Nanobody binding at a loop-rich site on an archaeal peptidase S26 domain

A surface of loops, acidic side chains and exposed peptide groups is well solvated, so a binder must make up for the hydrogen bonds to water that it displaces. The site considered here, on a peptidase S26 domain-containing protein from Archaea, poses this problem. All structures and outcomes below are computed predictions, untested by experiment.

Target sequence: MEKLHVTIRGTSMLPSLKDGQDIICTVYCGQEISVGQVVIFTHPFDNNITAAKRVKIVNDDKLFVEGDNPDPLSSDDSHNFGYIEISSVIAVAD

Starting nanobody: EVQLVESGGGLVQPGGSLRLSCAASGGTLSNSFVGWFRQAPGKEREFVAAIRVINGITAYADSVKGRFTISADNSKNTAYLQMNSLKPEDTAVYYCAKISARGNHDWGQGTLVTVSS

Predicted complex (target, then binder):
Amino acid sequence: MEKLHVTIRGTSMLPSLKDGQDIICTVYCGQEISVGQVVIFTHPFDNNITAAKRVKIVNDDKLFVEGDNPDPLSSDDSHNFGYIEISSVIAVAD
Amino acid sequence: EVQLVESGGGLVQPGGSLRLSCAASGGTLSNSFVGWFRQAPGKEREFVAAIRVINGITAYADSVKGRFTISADNSKNTAYLQMNSLKPEDTAVYYCAKISARGNHDWGQGTLVTVSS
């Protein structure tokens, strides 16, 4: 099971994950994804952006993801861009 | 609903090579996460390799790194597993799958690979 070290940028995952915080993720190779996990994924509208958000809804091939920050303007997530494809998921953290 | 058909399995001597194919119908693989898994007698099915078809990013189990290569051809709606330097412990039924985040993947029927003298 391959690990990936990820540095969090921004405030969308506050208070859970802080700007500059390092987390250890598992590379996504098709293991089951559960609601409440954090996913590292390529932004659906900009391939140069890698984002971290919490999984709120799991479908077979798509995820609804959301920032943890309660400020509704703090996070560019599925409320803005809709469901993400699981093929965009790079890594998963608990 | 996508249907997957594996082919290319067979009997091969240790050190040999085989190329497996996974042809899809009833749906496209172009935005899919496709994997190869294998199941040896008396063991649980285990991950071998996966590819994100759209951009070609791959992952491999440690036991096959450097020996196996996964690839895909979007124009043929087909994924491939090139298996080199085969060992007796690679003997298994190989399955391709369209990966589901819910764990209930769309599986092929499997193709048997036997590595034996």

Numbering is sequential along each chain and follows no antibody scheme. Every swap is in the nanobody, and each round is compared with the parent sequence, the best design so far.

Round 1. Asparagine in place of Ser32 (CDR1) and glutamate in place of Gly103 (CDR3) give a far poorer predicted binder. The original residues only graze target Ser87 and Glu32, respectively, and the variant has no reliable pose. Repulsion from target Glu32 is plausible, but the two swaps are not separated.

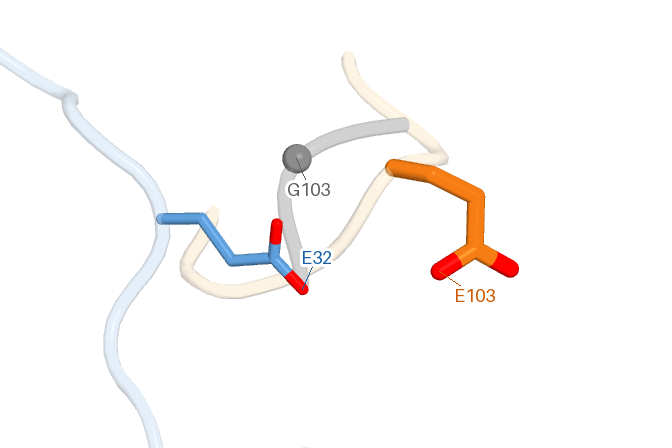
Glutamate in place of Gly103, overlaid on the parent pose by target Glu32, with the old residue gray, the new orange and the target blue. Throughout, dashed lines are the polar contacts of just the one model drawn; the text goes by what most predictions agree on, which may be fewer bonds.

Round 2. With threonine in place of Ala59 (CDR2), methionine in place of Ser100 and proline in place of Arg102 (both CDR3), the design is a much poorer predicted binder. In the parent sequence, target Asp60 takes a hydrogen bond from Ser100 and a salt bridge from Arg102. Neither replacement side chain can supply these, which may explain why no convincing complex emerges.

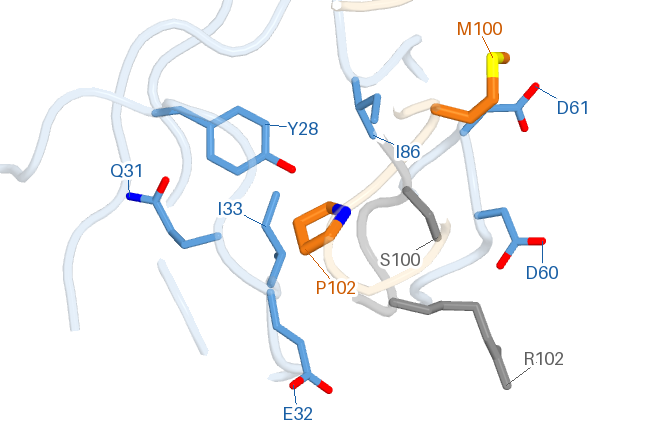
Proline in place of Arg102 and methionine in place of Ser100, overlaid on the parent pose near target Ile33, Asp60 and Asp61.

Round 3. Proline in place of Ile54 and arginine in place of Ile57, both in CDR2, make a better predicted binder. Neither isoleucine holds a steady contact, whereas Pro54 rests against target Ser87 and Arg57 brushes target Thr42 and Ile90. Either addition could help, and both are carried forward.

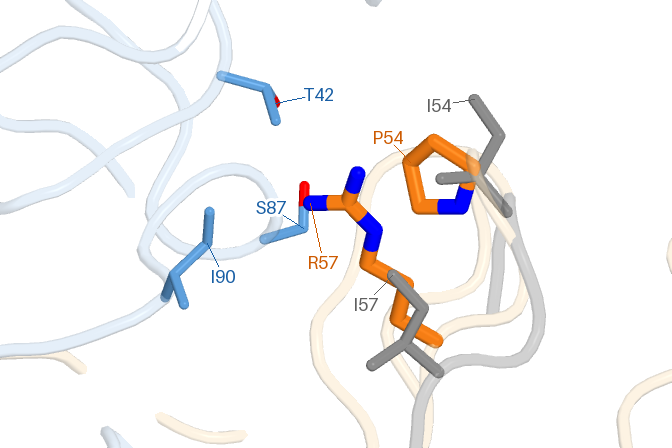
Proline in place of Ile54 and arginine in place of Ile57, with target Thr42, Ser87 and Ile90.

Round 4. Tyrosine in place of Phe33 (CDR1) and valine in place of Arg52 (CDR2) yield a poorer predicted binder. Tyr33 gains a hydrogen bond to the backbone of target Tyr28 but loses packing against target Ile86 and Ser87. Valine still meets target Ser87, yet cannot reproduce arginine's hydrogen bonds to the target backbone at Tyr28 and Val89. The losses apparently outweigh the gains.

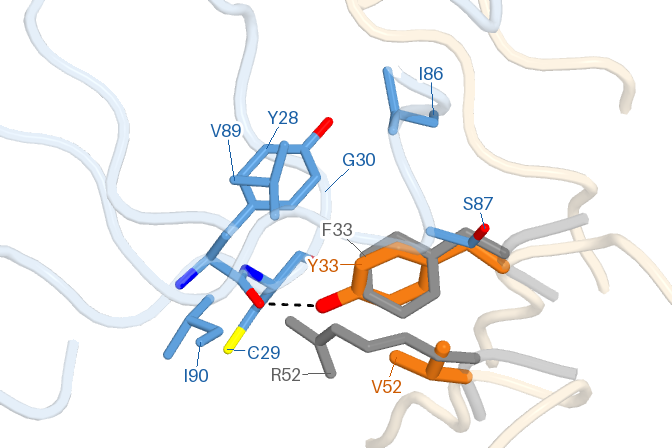
Tyrosine in place of Phe33 and valine in place of Arg52, with target Tyr28, Cys29, Ser87 and Val89.

Round 5. The variant with threonine in place of Ser32, serine in place of Arg52 and leucine in place of Ile99 (CDR3) is a better predicted binder. Ser52 bonds to the target backbone at Ser87, while Thr32 and Leu99 keep their predecessors' contacts with target Ser87 and Gly30. Binder Ala50 and Arg102 gain packing against target Cys29 and Asp60, respectively. A smaller residue at 52 may allow closer seating, although no swap is isolated. All three enter the parent sequence.

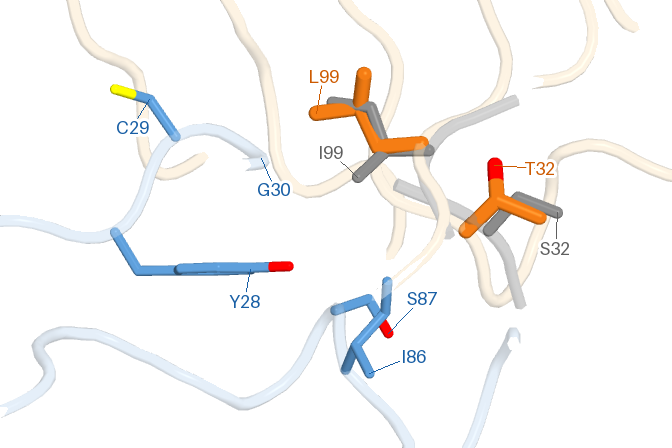
Leucine in place of Ile99 and threonine in place of Ser32, with target Gly30 and Ser87.

Round 6. Aspartate in place of Ser52, leucine in place of Arg57 and serine in place of Arg102 produce a far poorer predicted binder. In the parent sequence, Arg57 now bonds to the target backbone at Tyr28 and Val89. Leucine cannot do this, Ser102 cannot form a salt bridge with target Asp60, and Asp52 may face backbone carbonyls unfavorably. The variant cannot be placed with confidence.

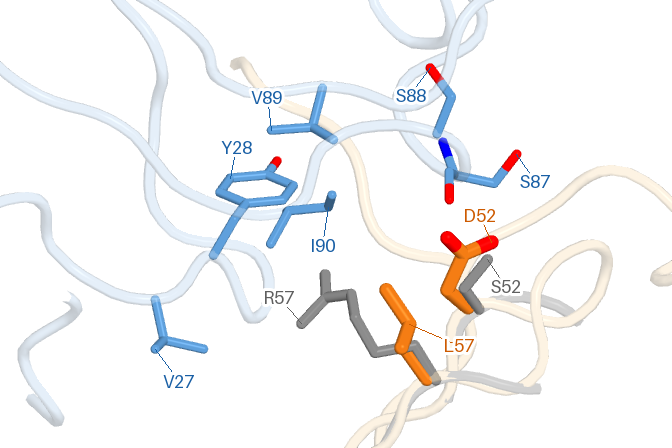
Leucine in place of Arg57 and aspartate in place of Ser52, overlaid on the parent pose near target Tyr28, Ser87 and Val89.

Round 7. Pairing glutamine in place of Phe33 with leucine in place of Ser52 gives a much poorer predicted binder, whose pose is uncertain. Phe33 lies against target Tyr28, Cys29 and Ser87, and Ser52 bonds to the target backbone. Making the packing residue polar and the bonding residue nonpolar may mismatch both.

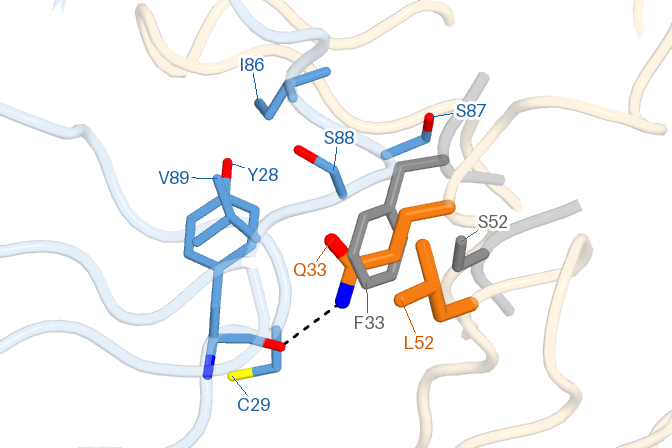
Glutamine in place of Phe33 and leucine in place of Ser52, with target Tyr28, Cys29 and Ser87.

Round 8. Arginine in place of Asn31 (CDR1) makes a far poorer predicted binder, with no dependable pose. Asn31 bonds to target Ser87 through its own backbone, which arginine also has, so this contact does not explain the result. The longer side chain may crowd the site or disturb the loop.

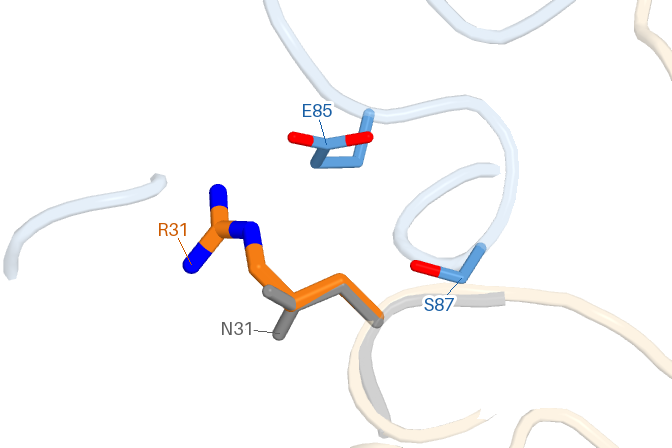
Arginine in place of Asn31, overlaid on the parent pose near target Glu85 and Ser87.

Round 9. With aspartate in place of Thr32, asparagine in place of Arg57 and asparagine in place of Leu99, the nanobody is a much poorer predicted binder. No credible pose remains. The short amides may replace neither Leu99's nonpolar contact with target Gly30 nor Arg57's reach to the target backbone, and Asp32 adds negative charge near an acidic surface.

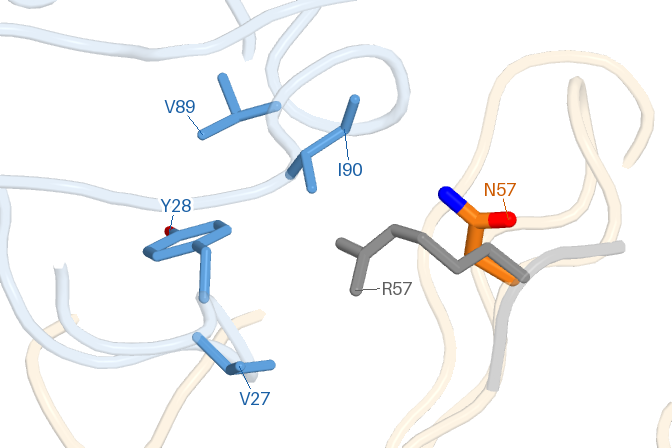
Asparagine in place of Arg57, overlaid on the parent pose near target Tyr28, Val89 and Ile90.

Round 10. Tyrosine in place of Lys98 and phenylalanine in place of Arg102, both in CDR3, leave a far poorer predicted binder that docks unreliably. Lys98 skims target Asp61, and Arg102 pairs with target Asp60. Aromatic rings supply bulk without the positive charge that these carboxylates probably favor.

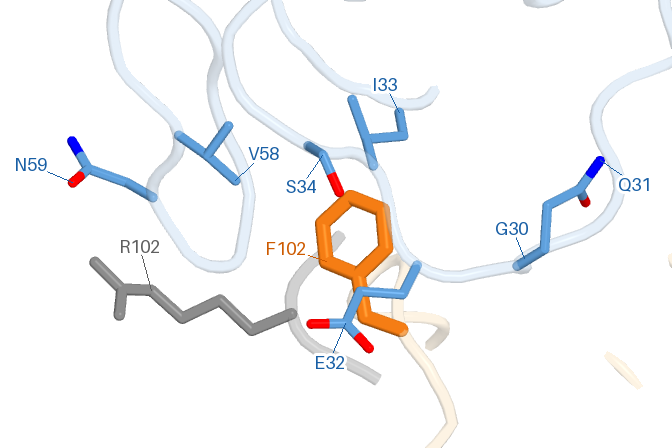
Phenylalanine in place of Arg102, overlaid on the parent pose near target Ile33, Val58 and Asn59.

Round 11. Methionine in place of Phe33 gives a better predicted binder and is carried forward. The ring meets target Tyr28, Cys29 and Ser87, whereas methionine packs only against Tyr28. The contacts alone do not explain the gain, though a flexible nonpolar chain may fit with less strain.

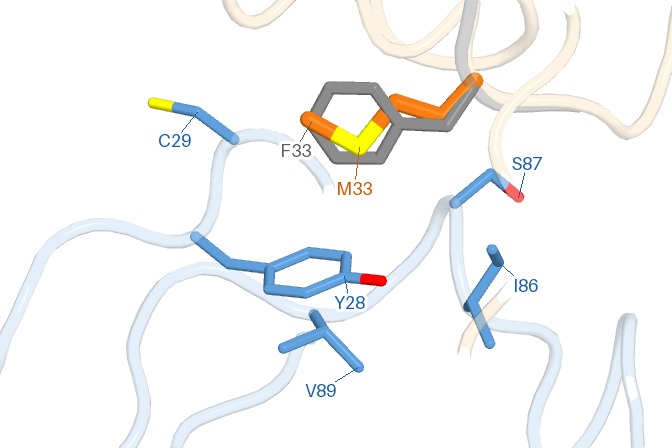
Methionine in place of Phe33, with target Tyr28, Cys29 and Ser87.

Round 12. Threonine in place of Arg57 yields a comparable predicted binder. Arginine's hydrogen bonds to the target backbone at Tyr28 and Val89 disappear, as does its packing against target Ile90, and threonine makes no lasting contact. These interactions seem to add little, perhaps because desolvating arginine offsets them. The parent sequence keeps Arg57.

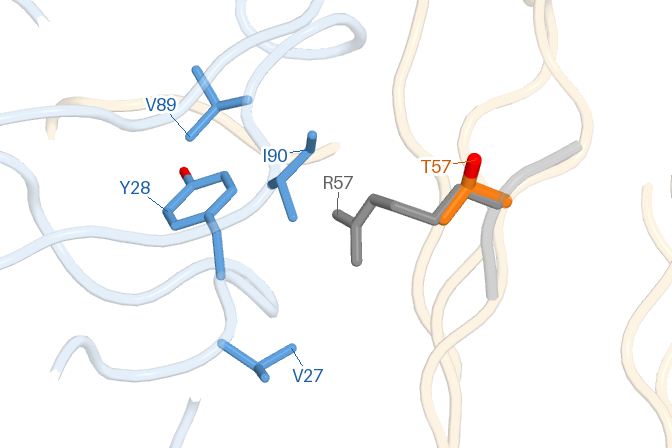
Threonine in place of Arg57, with target Tyr28, Val89 and Ile90.

Round 13. Isoleucine in place of Thr32, threonine in place of Arg57 and tyrosine in place of Arg102 make a far poorer predicted binder, lacking a trustworthy pose. Since Thr57 alone is tolerated, suspicion falls on the other swaps, especially the loss of Arg102's salt bridge to target Asp60 and hydrogen bond to the backbone of target Val58.

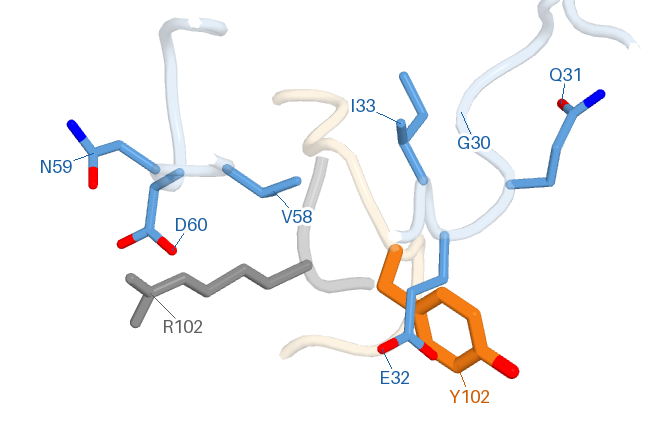
Tyrosine in place of Arg102, overlaid on the parent pose near target Val58, Asn59 and Asp60.

Round 14. The design with leucine in place of Ser52, histidine in place of Leu99 and glycine in place of Ala101 (CDR3) is a much poorer predicted binder, with no settled pose. Ala101 pairs backbone to backbone with target Ile33 and Asp60 and leans on that isoleucine. Glycine may loosen this arrangement, while the other swaps remove a hydroxyl at target Ser87 and put a polar ring by target Gly30.

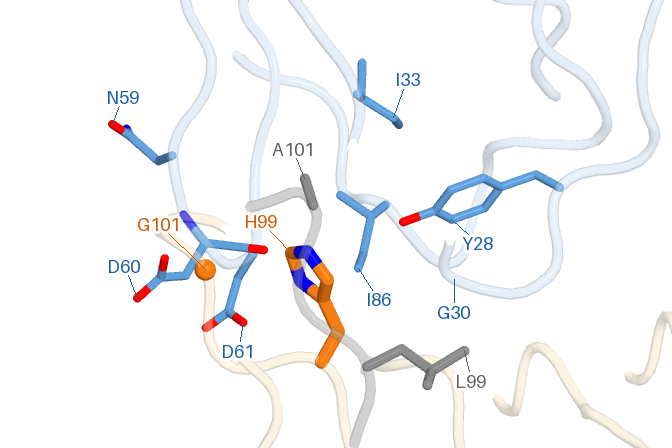
Histidine in place of Leu99 and glycine in place of Ala101, overlaid on the parent pose near target Gly30, Ile33 and Asp60.

Round 15. Tyrosine in place of Asn55 (CDR2) and lysine in place of Arg102 give a far poorer predicted binder. Asn55 only brushes target Ser87 and Ser88, while Arg102 grips target Val58 through Asp60. The pose shifts, neither new residue holds a contact, and binder Lys98 and Ser100 lose their bonds to target Asp61 and Asp60. Charge alone may not suffice at 102, although Tyr55 could also be responsible.

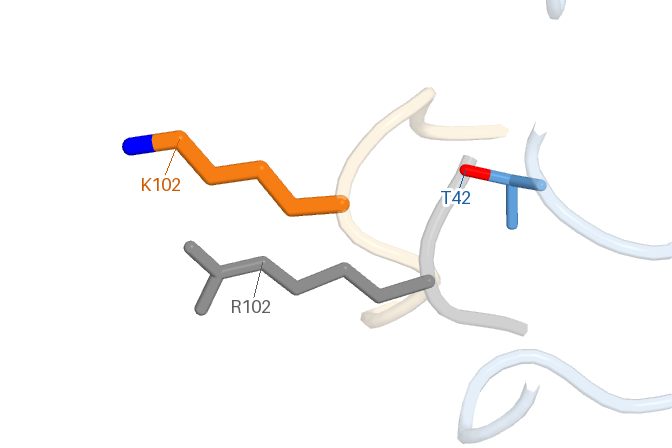
Lysine in place of Arg102, with the parent nanobody overlaid on the new pose and target Thr42 drawn.

Round 16. With asparagine in place of Ser52, leucine in place of Arg57 and tyrosine in place of Ala59, the variant is about as good a predicted binder as the parent sequence, which is retained. Asn52 preserves the bond to target Ser87, Tyr59 covers target Val27 and Cys29, and Met33 packs more widely. These gains seem offset by the polar contacts lost at binder positions 31, 57, 65 and 105.

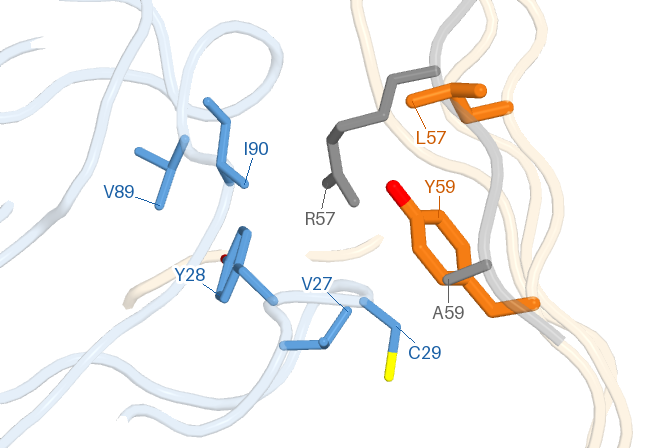
Tyrosine in place of Ala59 and leucine in place of Arg57, with target Val27, Cys29 and Ile90.

Round 17. Valine in place of Ala59, leucine in place of Arg102 and threonine in place of His105 (CDR3) produce a much poorer predicted binder that cannot be reliably positioned. Leucine has no charge for target Asp60, and threonine may be too short to inherit histidine's hydrogen bond to the backbone of target Gly30.

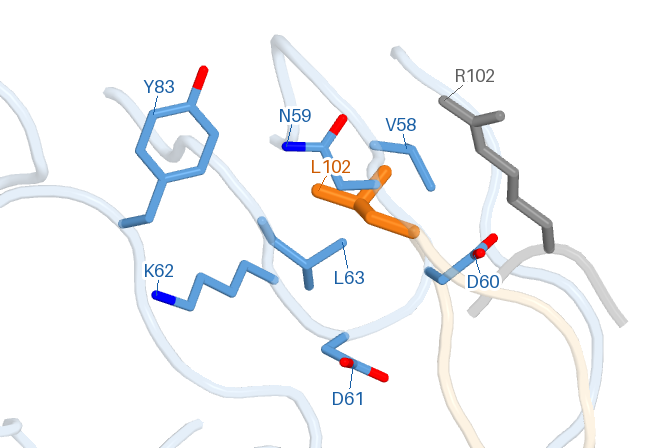
Leucine in place of Arg102, overlaid on the parent pose near target Val58, Asn59 and Asp60.

Round 18. Combining aspartate in place of Arg57, phenylalanine in place of Leu99 and aspartate in place of Asn104 (CDR3) gives a far poorer predicted binder, without a secure pose. Asn104 grazes target Asp60, so a carboxylate there may be repelled. Phenylalanine may also crowd target Gly30, and Asp57 cannot donate arginine's hydrogen bonds.

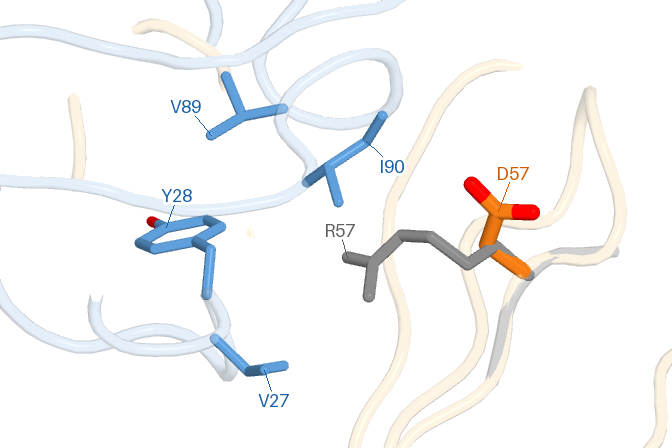
Aspartate in place of Arg57, overlaid on the parent pose near target Tyr28, Val89 and Ile90.

The best design is that of round 11, carrying Thr32, Met33, Ser52, Pro54, Arg57 and Leu99. It is a far better predicted binder than the start, with a confidently modelled interface.

Final nanobody: EVQLVESGGGLVQPGGSLRLSCAASGGTLSNTMVGWFRQAPGKEREFVAAISVPNGRTAYADSVKGRFTISADNSKNTAYLQMNSLKPEDTAVYYCAKLSARGNHDWGQGTLVTVSS

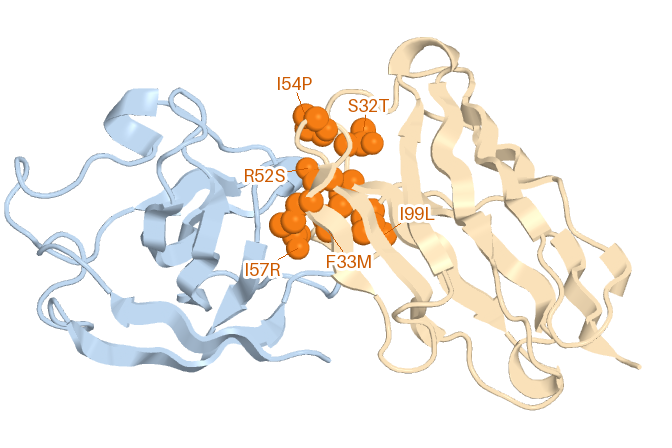
The final complex, with the target pale blue, the nanobody pale orange and side chains that differ from the start as orange spheres.

The predictions favor a CDR3 that complements the acidic loop: Arg102 and Ser100 at target Asp60, Lys98 at target Asp61, and Ala101 pairing with the backbone, with Leu99 and His105 against target Gly30. Every variant lacking Arg102 fares far worse, although each carries other swaps. Around target Tyr28 and Ser87, the favored binder has flexible, nonpolar methionine at 33, a small neutral hydrogen-bonding residue at 52 and proline at 54, while Arg57 is replaceable despite its contacts. The predictions argue against arginine at binder position 31 and, on evidence from combined swaps only, against added carboxylates, aliphatic residues at 52 and polar or aromatic residues at 99.